Biochemist: This site on bovine NFATC1 (nuclear factor of activated T-cells, cytoplasmic 1) mixes hydrophobic side chains with hydroxyls and both kinds of charge. How can an antibody Fv cover the greasy parts while satisfying the polar ones?

The target is: PSLPALDWQLPSHSGPYELRIEVQPKSHHRAHYETEGSRGAVKASAGGHPSVQLHGYVESEPLTLQLFIGTADDRLLRPHAFYQVHRITGKTVSTASHEAVVCSTKVLEIPLLPENNMRATIDCAGILKLRNSDIELRKGETDIGRKNTRVRLVFRVHIPQPNGRTLSLQVASNPIECSQRSA

The starting Fv, numbered sequentially along each chain, is: VH: QVQLQESGPGLVKPSETLSLTCTVSGGSISSYYVHWVRQAPGKGLEWLGVIYYSGSTDYNTPFTSRLTISVDTSKNQFSLKLSSVTAADTAVYYCARVYRYDWSGYFDYWGQGTLVTVSS VL: EIVLTQSPDFQSVTPKEKVTITCRASQSIGSSIHWYQQKPDQSPKLLIKYASQSFSGIPSRFSGSGSGTDFTLTINSLEAEDAATYYCHQSSSLPYTFGQGTKLEIK

Computed backbone of the complex, before any changes:
Amino acid sequence: PSLPALDWQLPSHSGPYELRIEVQPKSHHRAHYETEGSRGAVKASAGGHPSVQLHGYVESEPLTLQLFIGTADDRLLRPHAFYQVHRITGKTVSTASHEAVVCSTKVLEIPLLPENNMRATIDCAGILKLRNSDIELRKGETDIGRKNTRVRLVFRVHIPQPNGRTLSLQVASNPIECSQRSA
Amino acid sequence: QVQLQESGPGLVKPSETLSLTCTVSGGSISSYYVHWVRQAPGKGLEWLGVIYYSGSTDYNTPFTSRLTISVDTSKNQFSLKLSSVTAADTAVYYCARVYRYDWSGYFDYWGQGTLVTVSS
Amino acid sequence: EIVLTQSPDFQSVTPKEKVTITCRASQSIGSSIHWYQQKPDQSPKLLIKYASQSFSGIPSRFSGSGSGTDFTLTINSLEAEDAATYYCHQSSSLPYTFGQGTKLEIK
Repeated sequence: PSLPALDWQLPSHSGPYELRIEVQPKSHHRAHYETEGSRGAVKASAGGHPSVQLHGYVESEPLTLQLFIGTADDRLLRPHAFYQVHRITGKTVSTASHEAVVCSTKVLEIPLLPENNMRATIDCAGILKLRNSDIELRKGETDIGRKNTRVRLVFRVHIPQPNGRTLSLQVASNPIECSQRSA
Repeated sequence: QVQLQESGPGLVKPSETLSLTCTVSGGSISSYYVHWVRQAPGKGLEWLGVIYYSGSTDYNTPFTSRLTISVDTSKNQFSLKLSSVTAADTAVYYCARVYRYDWSGYFDYWGQGTLVTVSS
Repeated sequence: EIVLTQSPDFQSVTPKEKVTITCRASQSIGSSIHWYQQKPDQSPKLLIKYASQSFSGIPSRFSGSGSGTDFTLTINSLEAEDAATYYCHQSSSLPYTFGQGTKLEIK
């Protein structure tokens, strides 16, 4: 069975399940271009990193938390045209992750483990600014990249159901300003 | 029917580069991550690294300076290069796959393996 | 790096007997352990995934159990064709690691 497209509007809870951002990201994160050094992982306001938890899941199978960069100022939540998630690795990163691409959007895959109460610390995700030559605009979009600098972290989980269907949940973070301007 | 097949030279001289190819047939390459594992004669299994669909890699710590894993998605082929080899790198080299959407990380299919001997 | 220690290293076994192989992890790995069978001159073959889940096509005499740090592979009524080396494998964190192996022979 196919999973919902990344621009489908999905609920954050259904039945017994709720996908929740327990610790929100800071309101600012300077993104980097591919040719620059990484600006590190997105951080939380009080120090540390964002965290996400799936509530209501009582099974023993791990699940995959998906993360992509979404819009902050559009009427609909959808993949951001100008920013992509960037995988952060290294000795200071404790959370495993994989990168994937879904319809030209980079998606980070992060484990949700029953032994961790289905909670993940998001210390493995940074934000990459796409070059204009790499941007693919959807039908009807305009290229206002310099002004479209606010994003949200968008998290999804797909929960297999006994009937063979999949229940999909989505939650988006508070907006993050990614502009490179100095204060 | 999914099949993985390793190929490459069976003999490599010390200090040179070992180069292998893993060809995948009978399944969608986008649904799986390919890992490389080796086994020295009479010894156990040693994980080398993984390449993801995006082209990103993770390598086992002792190999980070010598190992390169790559993919050619148009040919369903994965490549392994291990530079500066010594006799300690003599082993059977396997490629193996992990289903992308099941974080469990088990290898459901392995290639047949190819022996590489490092000898002058 | 997570070390997996198997026991025993070697066992000579009479057909029809029950065989138990253990794998102990140096830290908790939940249920992220998998068991493989390797016959001479062959590649490993998956038997049990995620501690206790039988892989497709595997005879019912093979079963797995455990969680956390202590895991067991059981062969209930050994067949002659089960003579092989058995490995446990953790996928909880990178690098993936394997146990040192348990070789079973038929008496």

Structural biologist: Every structure here is computed, and every gain, loss or unchanged result is an estimate rather than a measurement.

Biochemist: What does light-chain G30Y do?

Structural biologist: The predicted effect is neutral. It adds an aromatic ring to CDR-L1, but the Fv has no reliable placement before or after, so the starting design stays.

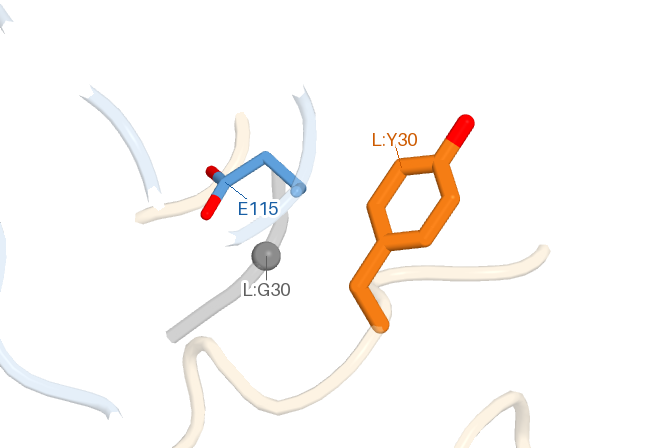
Light-chain G30Y is shown with the old side chain in gray, the new in orange and target Glu115 in blue. Throughout, dashed lines are the polar contacts of just the one model drawn; only those that persist from model to model count as bonds in the text.

Biochemist: And heavy-chain V98G+Y99P?

Structural biologist: Predicted binding stays just as poor. Glycine generally loosens a backbone and proline restricts it, but this reshaping of CDR-H3 yields no dependable interface.

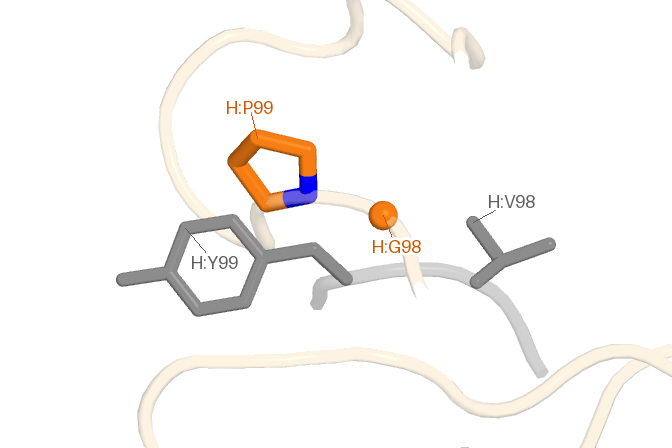
Heavy-chain V98G+Y99P is shown, with no target residue near enough to draw.

Biochemist: What about heavy-chain S31R+V98G?

Structural biologist: The modelled interface is no better. With a long cation in CDR-H1 and glycine at the base of CDR-H3, the placement remains uncertain.

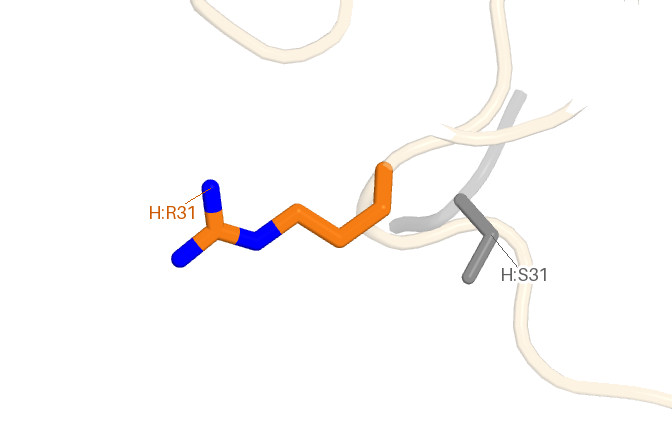
Heavy-chain S31R is shown with the old binder laid onto the new pose and no target residue in drawing range.

Biochemist: Suppose the step is heavy-chain Y33N+W103T.

Structural biologist: That is predicted neither to strengthen nor to weaken binding. Small polar groups replace aromatics in CDR-H1 and CDR-H3, but without a credible interface, this says little about either ring's worth.

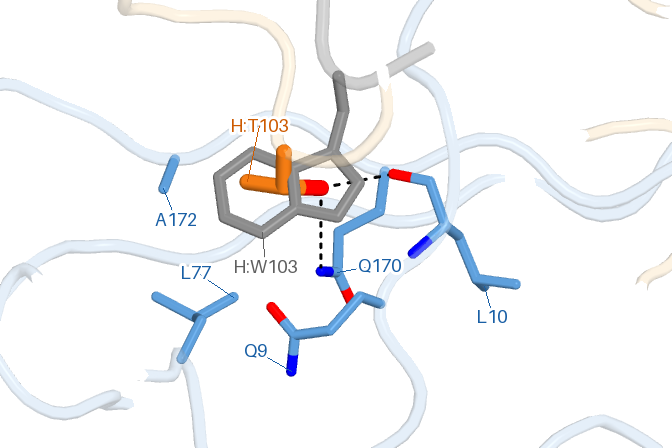
Heavy-chain W103T is overlaid on the new pose beside target Gln9, Leu10, Leu77, Gln170 and Ala172.

Biochemist: How does heavy-chain V98G + light-chain S91W fare?

Structural biologist: The prediction is unchanged. Trimming CDR-H3 while adding a bulky indole to CDR-L3 gives no trustworthy contacts.

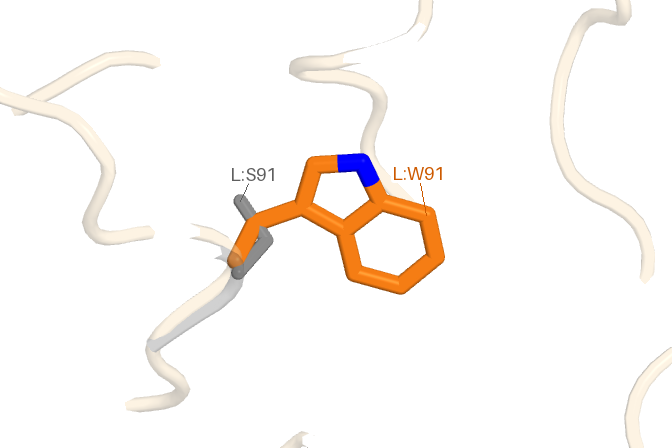
Light-chain S91W is overlaid on the new pose, with no target residue close enough to show.

Biochemist: And heavy-chain V50W+V98G?

Structural biologist: The predicted effect is neutral, yet this becomes the best design so far, and both edits carry forward. CDR-H2 gains a broad aromatic face, although where the Fv sits is still unresolved.

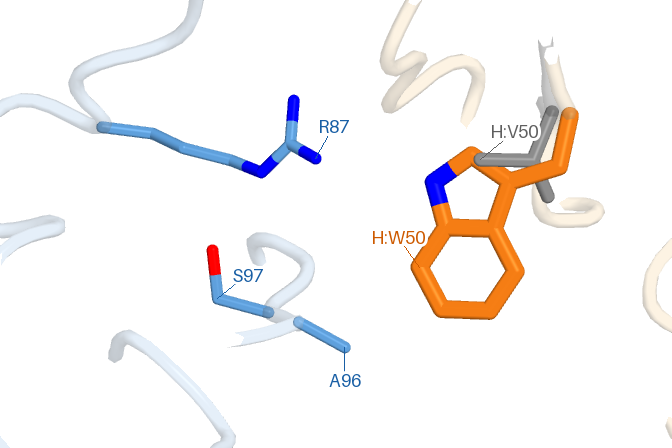
Heavy-chain V50W is overlaid on the new pose near target Arg87, Ala96 and Ser97.

Biochemist: From there, what does heavy-chain W50V+Y101T do?

Structural biologist: Modelled binding is equally poor. Restoring valine and swapping a CDR-H3 ring for threonine leaves the orientation in doubt, so neither edit is kept.

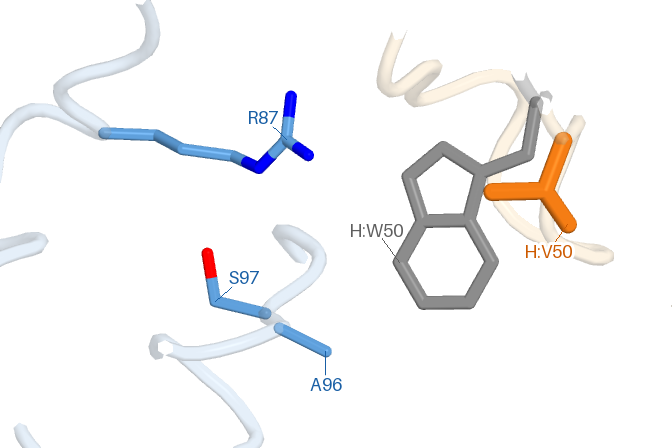
Heavy-chain W50V is shown with target Arg87, Ala96 and Ser97.

Biochemist: What of heavy-chain W50V+S56D+T61D?

Structural biologist: No change in binding is predicted. The reversion comes with carboxylates in CDR-H2 and the framework, but there are no reliable contacts to interpret, and the set is dropped.

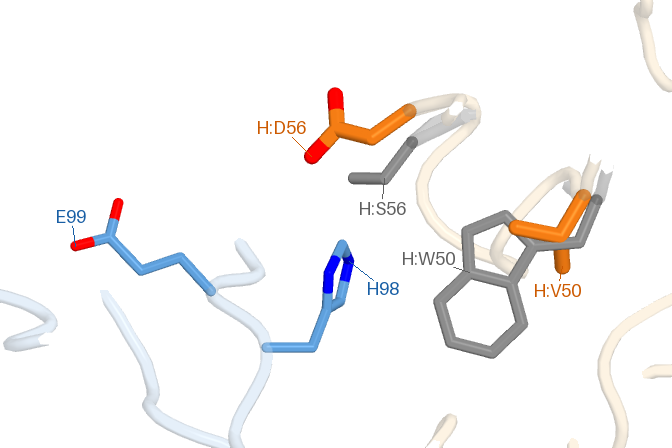
Heavy-chain S56D+W50V is overlaid on the new pose beside target His98 and Glu99.

Biochemist: And heavy-chain W50V+D102P?

Structural biologist: Again the predicted effect is neutral. Proline removes a charge and constrains CDR-H3 without settling the Fv on the target. The best design so far keeps heavy-chain Trp50.

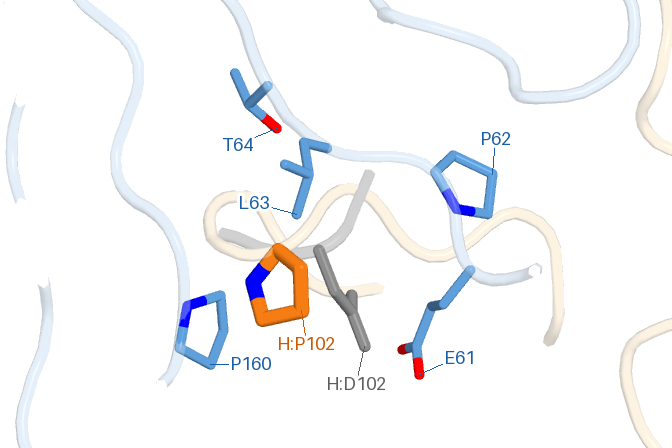
Heavy-chain D102P is overlaid on the new pose with target Glu61, Pro62, Leu63, Thr64 and Pro160.

Biochemist: What happens with heavy-chain Y101S + light-chain Q53R?

Structural biologist: The modelled interface improves greatly, and both edits carry forward. A credible placement emerges, yet heavy-chain Ser101 in CDR-H3 only grazes target Pro62, and light-chain Arg53 in CDR-L2 has no consistent partner on the target.

These contacts don't explain the gain. Losing the ring might relieve crowding, or the added charge might suit the site's glutamates, but neither edit can be credited alone.

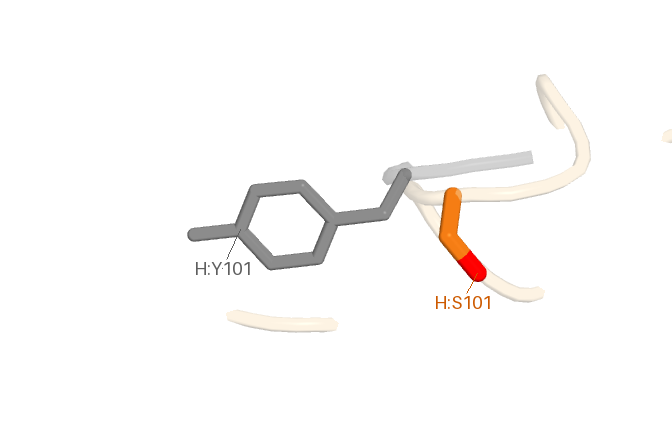
Heavy-chain Y101S is shown, with no target residue within drawing range.

Biochemist: How about heavy-chain S104R+G105A + light-chain S32N+S91Y?

Structural biologist: This step is predicted to strengthen binding, and it becomes the best design so far. In CDR-H3, heavy-chain Ser104 has no lasting target contact, whereas Arg104 hydrogen-bonds to the backbone of target Ser60, lies against Pro62 and Glu115, and forms a salt bridge with that glutamate. Heavy-chain position 105 has no steady contact as either glycine or alanine.

Light-chain Tyr91 in CDR-L3 reaches where serine does not, resting against target Leu113 and Glu115 and hydrogen-bonding to the latter. In CDR-L1, light-chain Ser32 hydrogen-bonds to target Glu115, while Asn32 bonds to target Asn116 instead.

Biochemist: Does anything shift elsewhere?

Structural biologist: Heavy-chain Trp103 gains packing against target Ala96. Heavy-chain Tyr33 loses its hydrogen bond and packing with target His98, and light-chain Tyr50 no longer rests on target Glu115. Surrounding that glutamate with a cation and a phenol plausibly outweighs the losses, though no edit is isolated.

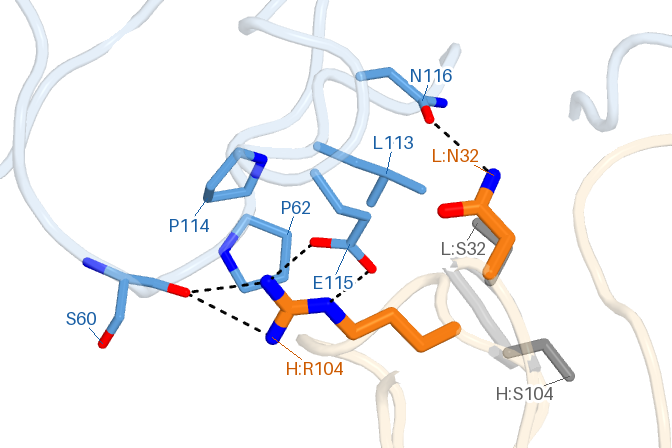
Heavy-chain S104R + light-chain S32N is overlaid on the new pose with target Ser60, Pro62, Leu113, Pro114, Glu115 and Asn116.

Biochemist: What does heavy-chain S56D + light-chain Y96W do?

Structural biologist: The predicted effect is strongly negative, and the pair is dropped. Beforehand, heavy-chain Ser56 in CDR-H2 sits against target Arg87 and His98 and hydrogen-bonds to the Glu99 backbone, while light-chain Tyr96 in CDR-L3 just brushes target Ala96. Afterwards, the Fv has no reliable placement. The new charge, the larger ring or both could be responsible.

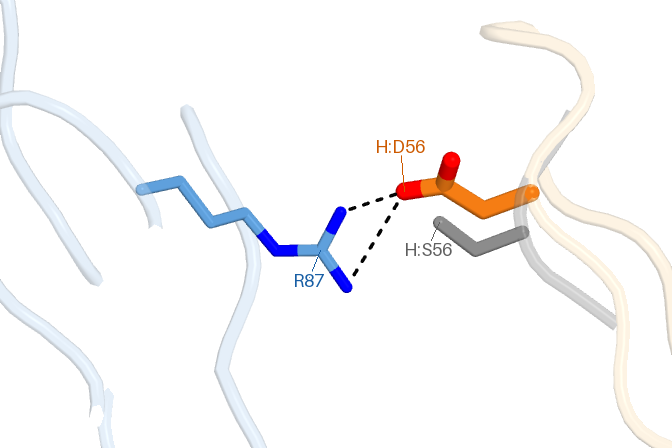
Heavy-chain S56D is overlaid on the new pose beside target Arg87.

Biochemist: And light-chain S93T+L94S?

Structural biologist: The modelled interface deteriorates sharply, so neither edit is kept. In CDR-L3, light-chain Ser93 only skims target Ser94, but light-chain Leu94 nestles against target Ser94 and Ala96 and shares a backbone-to-backbone hydrogen bond with that serine. With the edits, the placement becomes uncertain.

Serine could make the same backbone bond, so perhaps leucine's hydrophobic bulk holds the loop in position. The branched threonine next door may also contribute.

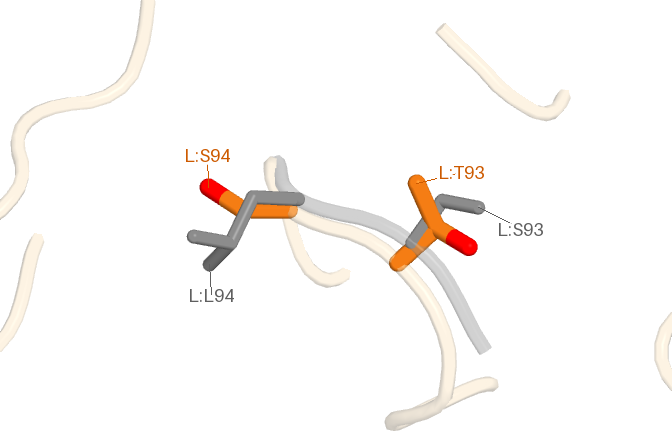
Light-chain S93T+L94S is overlaid on the new pose, with no target residue near enough to draw.

Biochemist: What about heavy-chain S56D alone?

Structural biologist: It is predicted to weaken binding severely, and serine stays. The defined placement is lost, including serine's contacts with target Arg87, His98 and Glu99.

Aspartate might look attractive beside an arginine, but heavy-chain Asp58 already pairs with target Arg87. A carboxylate also cannot donate a hydrogen bond as a hydroxyl can, costs more to desolvate, and may be repelled by target Glu99. The earlier neutral step containing this edit presumably has no defined interface to lose.

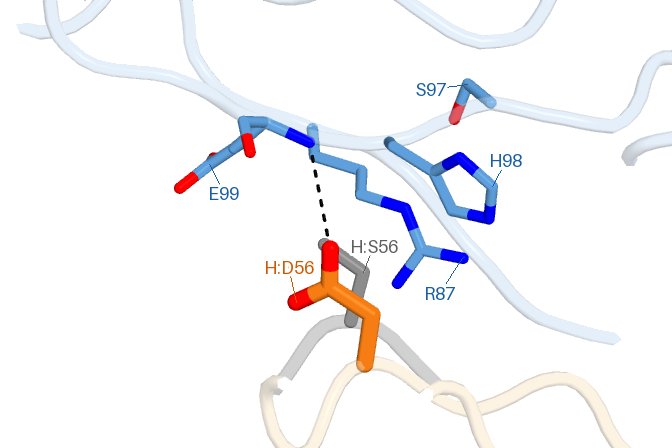
Heavy-chain S56D is shown with target Arg87, Ser97, His98 and Glu99.

Biochemist: And heavy-chain S56D + light-chain S92Y?

Structural biologist: Predicted binding is far weaker, and the best design so far stands. Light-chain Ser92 in CDR-L3 makes only glancing contact with target Ser94, and after the edits neither position has dependable contacts. The aspartate alone suffices for such a loss, so all we learn about the tyrosine is that it offers no rescue.

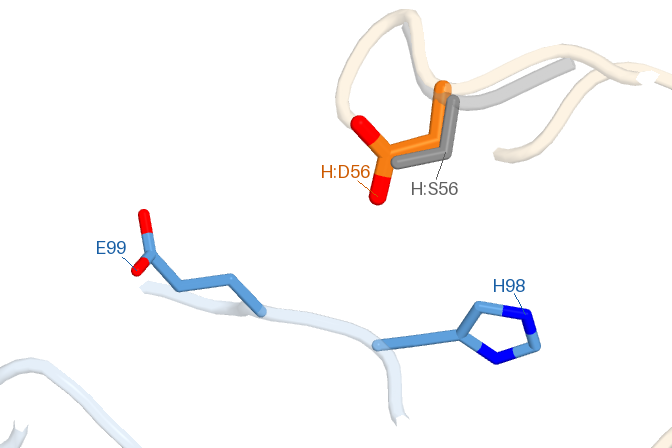
Heavy-chain S56D is overlaid on the new pose near target His98 and Glu99.

Biochemist: Which design is best overall?

Structural biologist: The one with heavy-chain V50W+V98G+Y101S+S104R+G105A and light-chain S32N+Q53R+S91Y. Its predicted binding is far better than the starting design's, with moderate confidence in the interface.

Its sequence is: VH: QVQLQESGPGLVKPSETLSLTCTVSGGSISSYYVHWVRQAPGKGLEWLGWIYYSGSTDYNTPFTSRLTISVDTSKNQFSLKLSSVTAADTAVYYCARGYRSDWRAYFDYWGQGTLVTVSS VL: EIVLTQSPDFQSVTPKEKVTITCRASQSIGSNIHWYQQKPDQSPKLLIKYASRSFSGIPSRFSGSGSGTDFTLTINSLEAEDAATYYCHQYSSLPYTFGQGTKLEIK

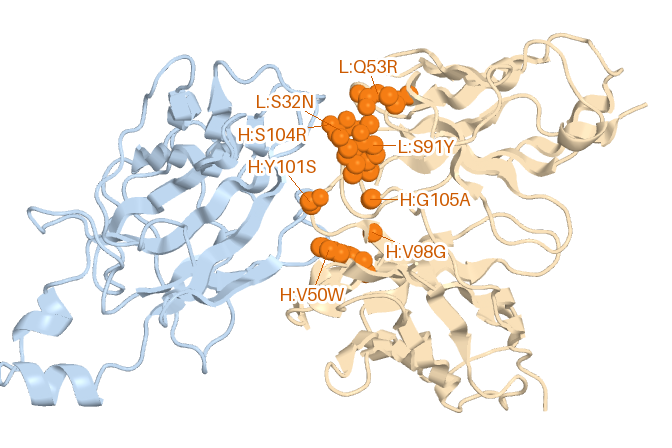
The final complex is shown with the target in pale blue, the binder in pale orange and side chains that differ from the start as orange spheres.

Biochemist: So what does this target want from a binder?

Structural biologist: The predictions favor aromatics over its strands. Heavy-chain Trp50 and Tyr52 lie against target His98, while heavy-chain Trp103 covers target Ala96 to His98 and Glu109 to Pro111 and hydrogen-bonds to Thr64.

They also favor complementary polar partners. Heavy-chain Arg104 and light-chain Tyr91 meet target Glu115, and light-chain Asn32 meets target Asn116. Heavy-chain Asp58 and the Thr57 backbone hold target Arg87, while small hydroxyl side chains at heavy-chain 54 and 56 suit the target's Glu99 backbone. Hydrophobic light-chain Leu94 fits against target Ser94 and Ala96.

Finally, the predictions favor keeping heavy-chain Ser101 and light-chain Arg53 together despite their sparse contacts, and avoiding both aspartate at heavy-chain 56 and the light-chain S93T+L94S pair.